Target, an RNA-binding S4 domain protein from the Terrabacteria group: MTTEPQTIKLDQFLKCMGVETGGQAKLLIQSGDVKVNGQLETRRGRKLAAGDRVTVMGETFVVDFDVLNP

Starting design, a 92-residue minibinder: EEESEEERRRRRRVRRLARLLRAVILLRERARDRRERRIIRRAFRLFYSMYQTFRSGGRIDRRRIRRARRAARSNPDLRRIFREFVEILRAQ

Backbone model:
């Protein structure tokens, strides 16, 4: 039963995109190197929904739960 | 009617690409050392970027495919996944 909207925390999303550790993800977020939907985000626990856009390391990645949580 | 069938075919291809990306995630989790993990991580980002472009209806140019091929070249499992990935991107 998957009736509730899925979310993933920003730091966990960055780890899925290849950031090596939670500590590195936290550092990127808190140092101001991450945008969500074009806006600076400094909270590592920011909840992301499907379709949100995360910009980091010079690239923008869209949250897609078909890949991240099959 | 025709739009519905084409949309259905596209959604099926999107699901197939997503499954291949999940396979790359599993390869990354099984990586033997830091170098192998880095190779797989780079390939994943390139595949994910192409997948996002494809899902949004965008066109994937040859330069992006060449970069992904290069990133996958040194790992046999990535090469197999890359071939399937491109085959799906080019299916009509």
């Amino acid at each position: 039963m998957t009736t509730e909207p899925q979310t993933i925390k920003l730091d966990q999303f960055l780890k899925c995109m290849g950031v090596e550790t939670g500590g590195q993800a936290k550092l990127l977020i808190q140092s101001g190197d991450v945008k969500v939907n074009g806006q600076l985000e400094t909270r590592r626990g920011r909840k992301l929904a499907a379709g949100d856009r995360v910009t980091v390391m010079g690239e923008t990645f869209v949250v897609d739960f078909d890949v991240l949580n099959p | 009617e025709e739009e519905s069938e084409e949309e259905r075919r596209r959604r099926r291809r999107v699901r197939r690409l997503a499954r291949l990306l999940r396979a790359v995630i599993l390869l990354r989790e099984r990586a033997r050392d830091r170098r192998e993990r880095r190779i797989i991580r780079r390939a994943f980002r390139l595949f994910y970027s192409m997948y996002q472009t494809f899902r949004s209806g965008g066109r994937i140019d040859r330069r992006r495919i060449r970069r992904a091929r290069r990133a996958a070249r040194s790992n046999p499992d990535l090469r197999r996944i890359f071939r399937e990935f491109v085959e799906i991107l080019r299916a009509q």

The site ran across the target's helical Cys16 and Met17, the loop at Gly18 and Glu20, a strand from Glu59 to Val63, and the stretch from Asp64 to Leu68. The binder faced it with helices 1 and 2. All structures and outcomes here were computed rather than measured, so statements about binding are a model's predictions. Each design was compared with the reference, the best design up to that point.

F44L, in binder helix 2, was disfavored by the calculation. Phe44 had rested against the target's Met17 and Val67, whereas leucine reached only Met17. Binder Tyr48 picked up a contact with target Val62, but the smaller side chain at 44 apparently left the hydrophobic patch less well covered.

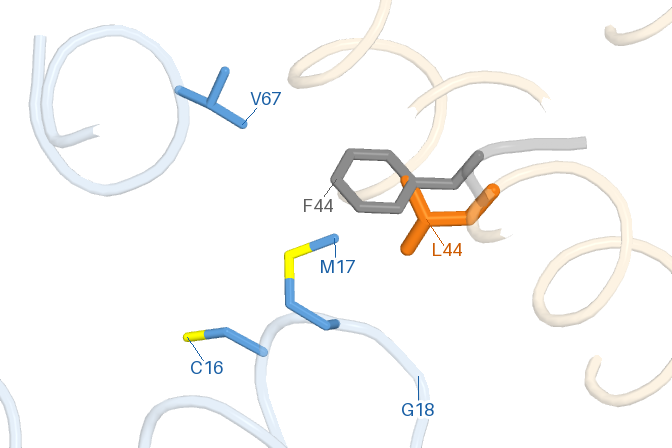
F44L near target Met17 and Val67, with the old side chain in gray, the new one in orange and target residues in blue. In every panel, a dashed line is a polar contact in that particular model; the description keeps to bonds found in a majority of the models.

Y48F was predicted to be harmful. In helix 2, Tyr48 had packed against target Met17, Phe61 and Val67 while hydrogen bonding to the backbone at Val62 and Asp64. Phenylalanine preserved the packing and lost the hydrogen bonds, which pointed to the hydroxyl as a useful part of this residue.

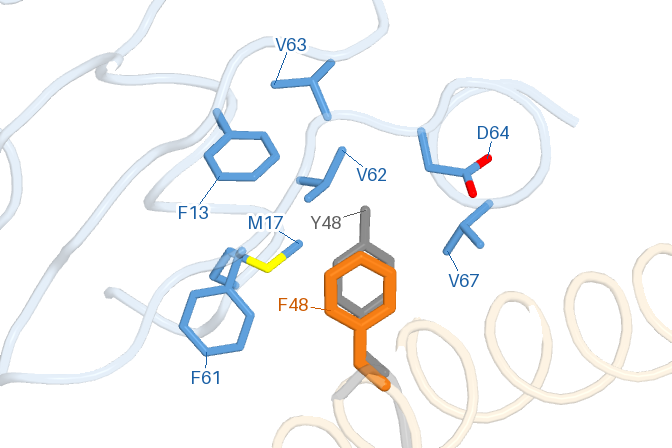
Y48F with target Met17, Phe61, Val62, Asp64 and Val67.

The calculation strongly disfavored R22A. Arg22 had extended from helix 1 to lie against the target's Val67 and Pro70, and with alanine the model could no longer place the binder reliably. The long side chain may have helped seat this version of the binder.

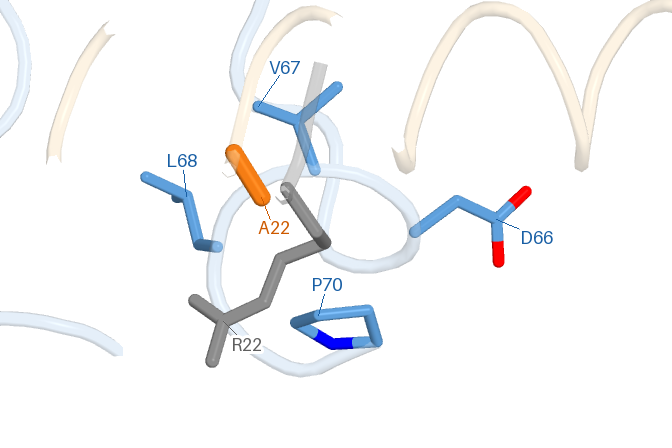
R22A beside target Asp66, Val67 and Pro70.

L21R, also in helix 1, was predicted to be very harmful. Leu21 had made a nonpolar contact with target Val67, and the arginine variant yielded no dependable binding arrangement. A long, charged side chain was probably a poor partner for the valine's hydrocarbon surface.

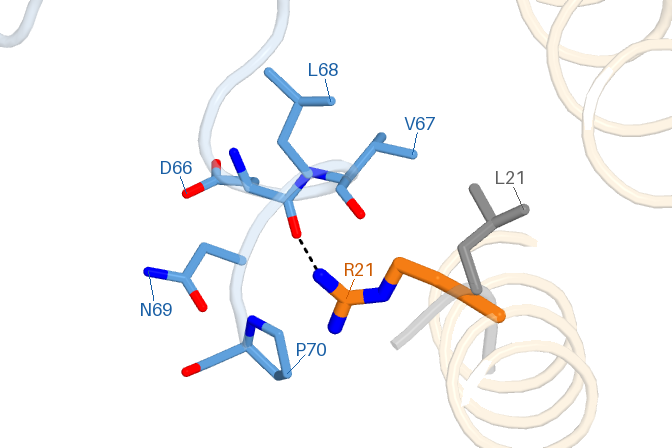
L21R near target Asp66, Val67 and Leu68.

A18Q was favored by the calculation and became the reference. Ala18, in helix 1, had touched only the target's Asp66, while glutamine reached Val67 as well. No hydrogen bond appeared for it, so the benefit plausibly came from a longer side chain covering more surface.

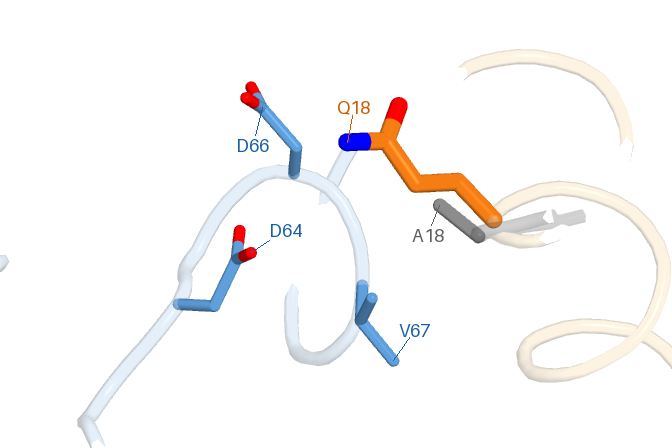
A18Q with target Asp64, Asp66 and Val67.

Q52Y proved strongly disfavored. From helix 2, Gln52 had lain against target Phe61 and Val62 and hydrogen bonded to the Val62 backbone. Tyrosine retained only the Val62 packing. Binder Ile25, Phe44 and Ser49 also lost their respective contacts with target Val67, Cys16 and Glu59. The bulky ring seemed unable to replace an amide at the strand's edge, and may have shifted the surrounding interface.

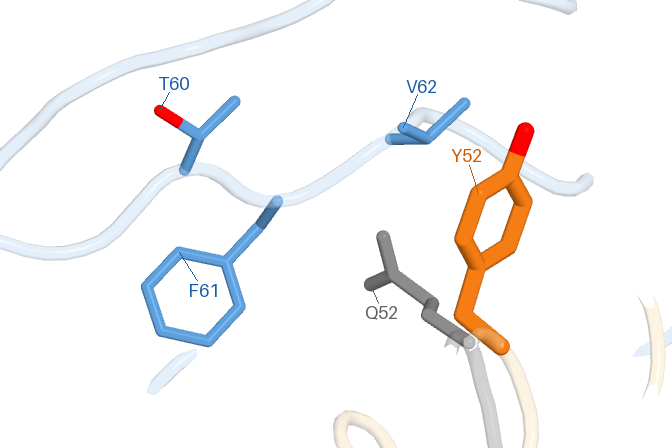
Q52Y against target Thr60, Phe61 and Val62.

F44L, now in the Gln18 background, was again predicted to be harmful. Here Phe44 had spanned target Cys16, Met17 and Val67, and leucine merely grazed Cys16. Binder Ile25 lost Val67, Ser49 lost Glu59, and Arg41 moved its hydrogen bond from the target backbone at Glu20 to Gly18. Leucine once more looked too small for the patch.

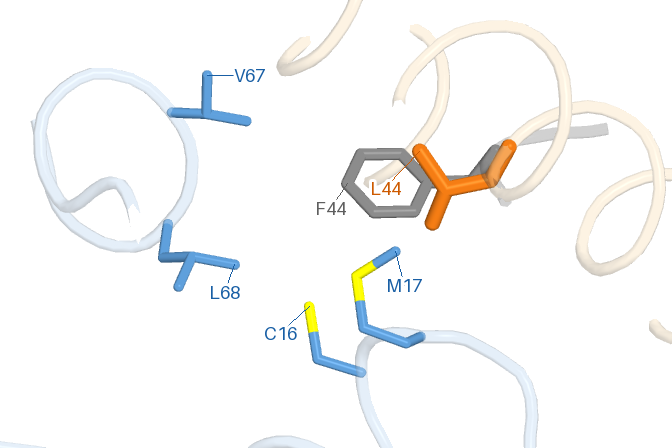
F44L near target Cys16, Met17 and Val67.

R41Y was predicted to be helpful and was carried forward alongside Gln18. Arg41, in helix 2, had contacted target Gly18 and Glu20, with a hydrogen bond to the Glu20 backbone. Tyrosine instead lay over Met17 and Gly18, where the absence of a glycine side chain may have suited a flat ring. Binder Arg28 gained a hydrogen bond to the backbone of target Cys16, although Phe44 lost its contact with that residue and Ser49 lost its bond to Glu59.

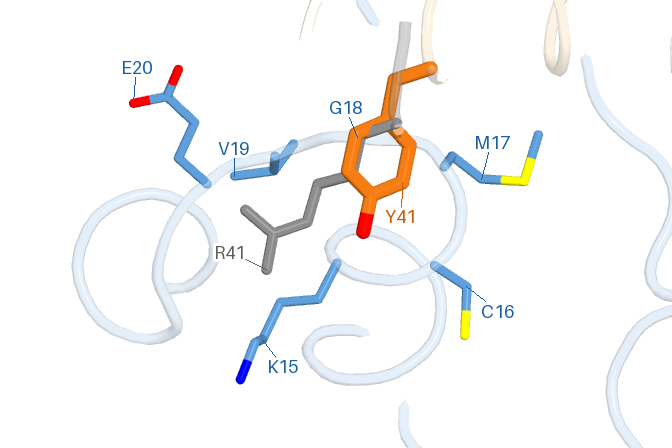
R41Y beside target Met17, Gly18 and Glu20.

With F44A, the calculation turned sharply against the design. Phe44 had covered the target's Met17 and Val67, and cutting it back to a methyl group left no trustworthy model of the complex. Together with the leucine results, this suggested that the position needed a large hydrophobic side chain.

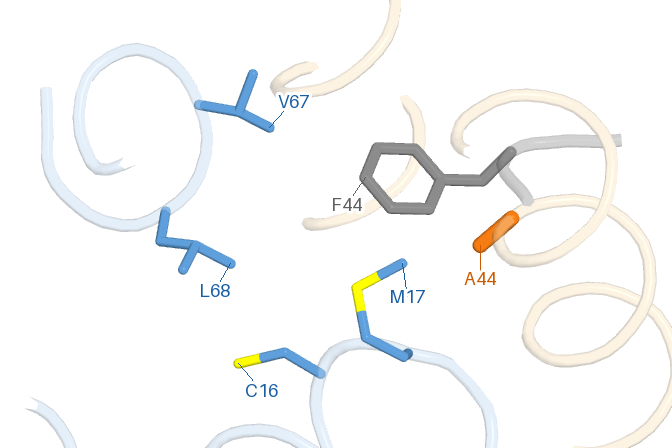
F44A with target Cys16, Met17, Val67 and Leu68.

N75H was predicted to be harmless but brought no gain, so the reference kept asparagine. The position lay in a binder loop, where neither side chain made a lasting contact with the target, consistent with the neutral result.

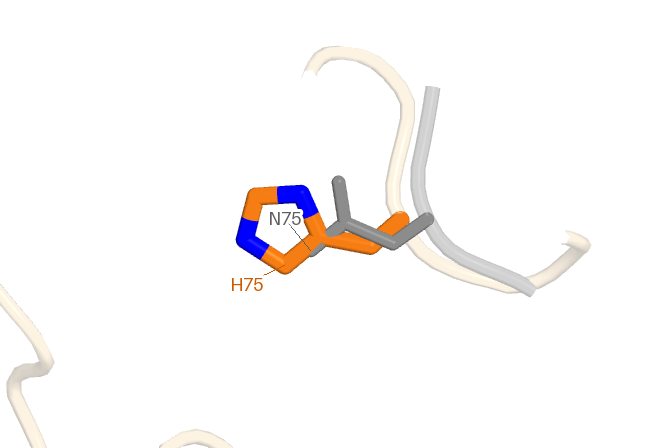
N75H, with no target residue close enough to be drawn.

The calculation favored S49L, which joined Gln18 and Tyr41 in the reference. Ser49, in helix 2, had no stable partner at this stage, whereas leucine packed against target Glu59 and Phe61. Binder Gln52 gained a hydrogen bond to the backbone of target Thr60, and binder Arg64 formed a salt bridge with Glu59. Closer engagement of the strand apparently outweighed the packing lost by binder Arg22 and Ile25 on Val67 and by Tyr48 on Asp64.

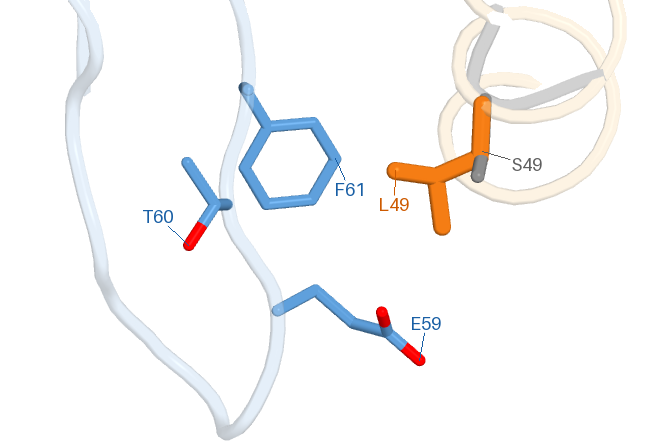
S49L against target Glu59, Thr60 and Phe61.

Y48W was disfavored. Tryptophan kept the tyrosine's packing on target Met17, Phe61 and Val67, extended it to Asp64 and Leu68, and still hydrogen bonded to the Val62 backbone. However, the bond to the Asp64 backbone disappeared, and binder Phe44 lost Val67. Phenylalanine had also lacked that bond, suggesting that tyrosine's precise polar fit mattered more than extra bulk.

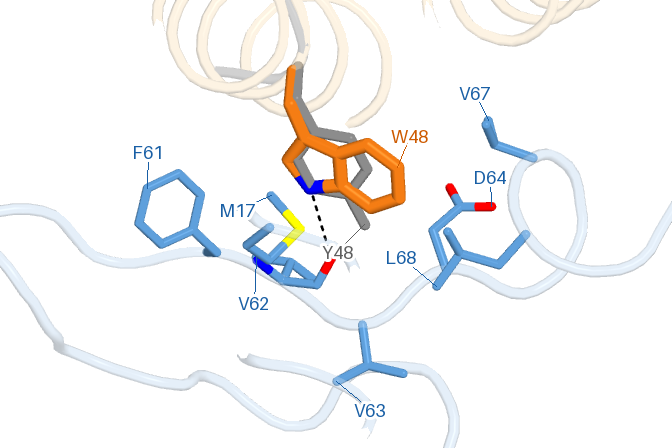
Y48W with target Met17, Phe61, Val62, Asp64, Val67 and Leu68.

R34I made essentially no difference to the prediction and was not retained. Arg34, in helix 2, had packed against target Glu20 and formed a salt bridge with it. Isoleucine only brushed the glutamate, while binder Arg22 regained target Val67. The salt bridge seemed dispensable, perhaps because binder Arg38 also paired with Glu20 in the reference.

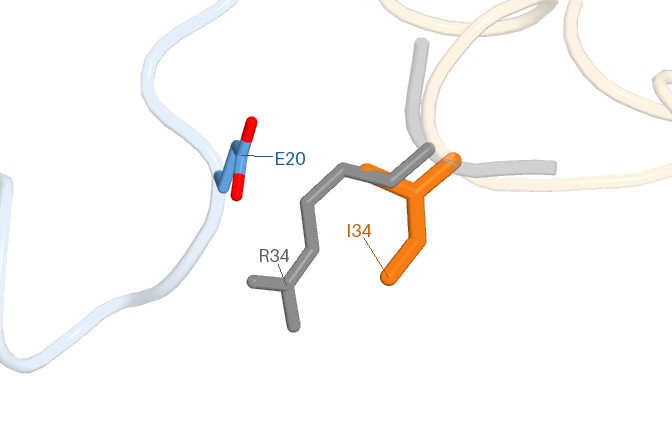
R34I beside target Glu20.

R45Y was predicted to do substantial harm. Arg45 had stretched from helix 2 across target Met17, Met57 and Phe61 and hydrogen bonded to the Met17 backbone. Tyrosine kept only Phe61. Binder Tyr41 traded target Met17 for Cys16, and binder Gln52 gained Phe61. A rigid ring apparently could not reproduce arginine's combination of flexible reach and a hydrogen-donating tip.

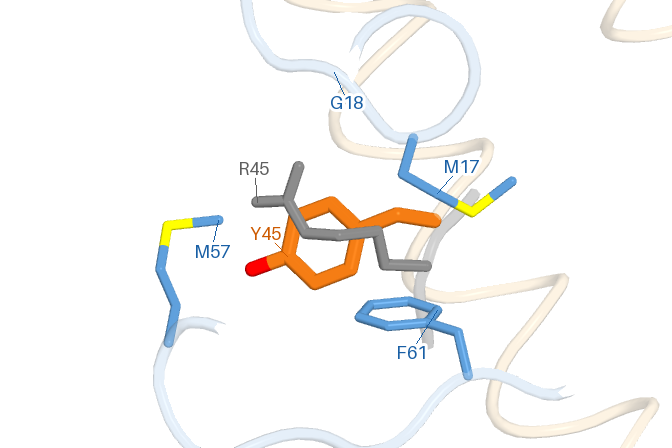
R45Y near target Met17, Met57 and Phe61.

Q52E was heavily disfavored by the calculation. Gln52 had hydrogen bonded to the target backbone at Thr60 and Val62. Glutamate retained the Val62 contacts and added packing on Phe61, but lost the Thr60 bond. Binder Arg34 and Arg38 lost their salt bridges to Glu20, and Arg45 left Met57 while gaining a bond to the Gly18 backbone. An amide can both donate and accept hydrogen bonds, whereas a carboxylate only accepts, and its charge was probably unwelcome on this acidic face.

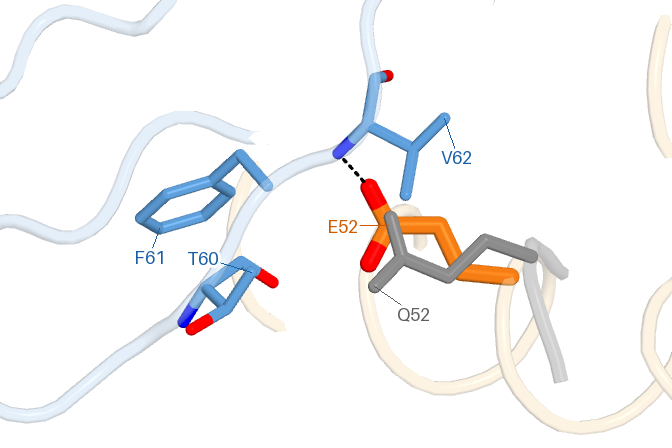
Q52E against target Thr60, Phe61 and Val62.

R22A, applied to the reference carrying Gln18, Tyr41 and Leu49, was predicted to be harmless, though without benefit, and was not kept. Arg22 now hydrogen bonded to the backbone of target Asp66. Alanine made no persistent contact, and binder Gln18 lost target Val67. The same substitution had been severely disfavored in the starting design, so the intervening changes had presumably made the interface less dependent on this arginine.

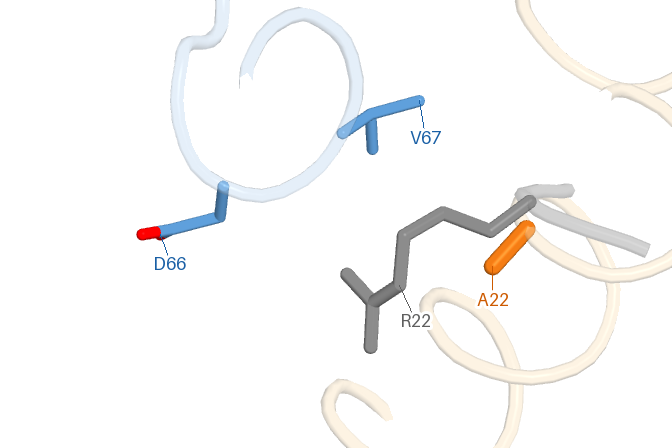
R22A beside target Asp66 and Val67.

The best design overall was A18Q/R41Y/S49L, which the calculation favored over the start by a wide margin and modelled with a confident interface.

Its sequence: EEESEEERRRRRRVRRLQRLLRAVILLRERARDRRERRIIYRAFRLFYLMYQTFRSGGRIDRRRIRRARRAARSNPDLRRIFREFVEILRAQ

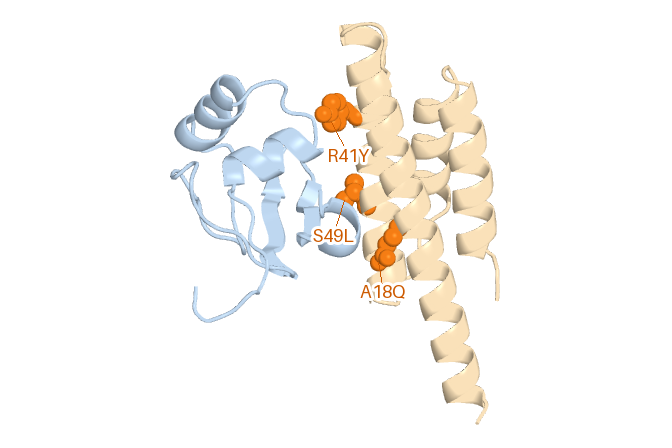
The whole final complex, with the target in pale blue, the binder in pale orange and the side chains that differ from the start as orange spheres.

Taken together, the predictions favored a binder that covered the target's hydrophobic Met17, Phe61 and Val67 while hydrogen bonding to the nearby backbone. Helix 2 carried most of this interface. Its preferred side chains were a large aromatic at 44, tyrosine at 48 for packing and backbone bonds, a neutral amide at 52 against the strand, and a long hydrogen donor, arginine, at 45. Coverage appeared to improve with a tyrosine at 41 over target Met17 and Gly18 and a leucine at 49 against Glu59 and Phe61. On helix 1, the predictions favored nonpolar Leu21 and the longer Gln18, both facing target Val67.

Binder arginines met the surrounding acids, with Arg55 at target Asp64 and Asp66, Arg64 and Arg67 at Glu59, and Arg34 and Arg38 at Glu20. Of these only Arg34 was substituted, and it appeared dispensable, while the value of Arg22 depended on the rest of the design. The predictions argued against shrinking Phe44, replacing Tyr48 with phenylalanine or tryptophan, putting tyrosine at 45 or 52, and introducing a positive charge at 21 or a negative one at 52.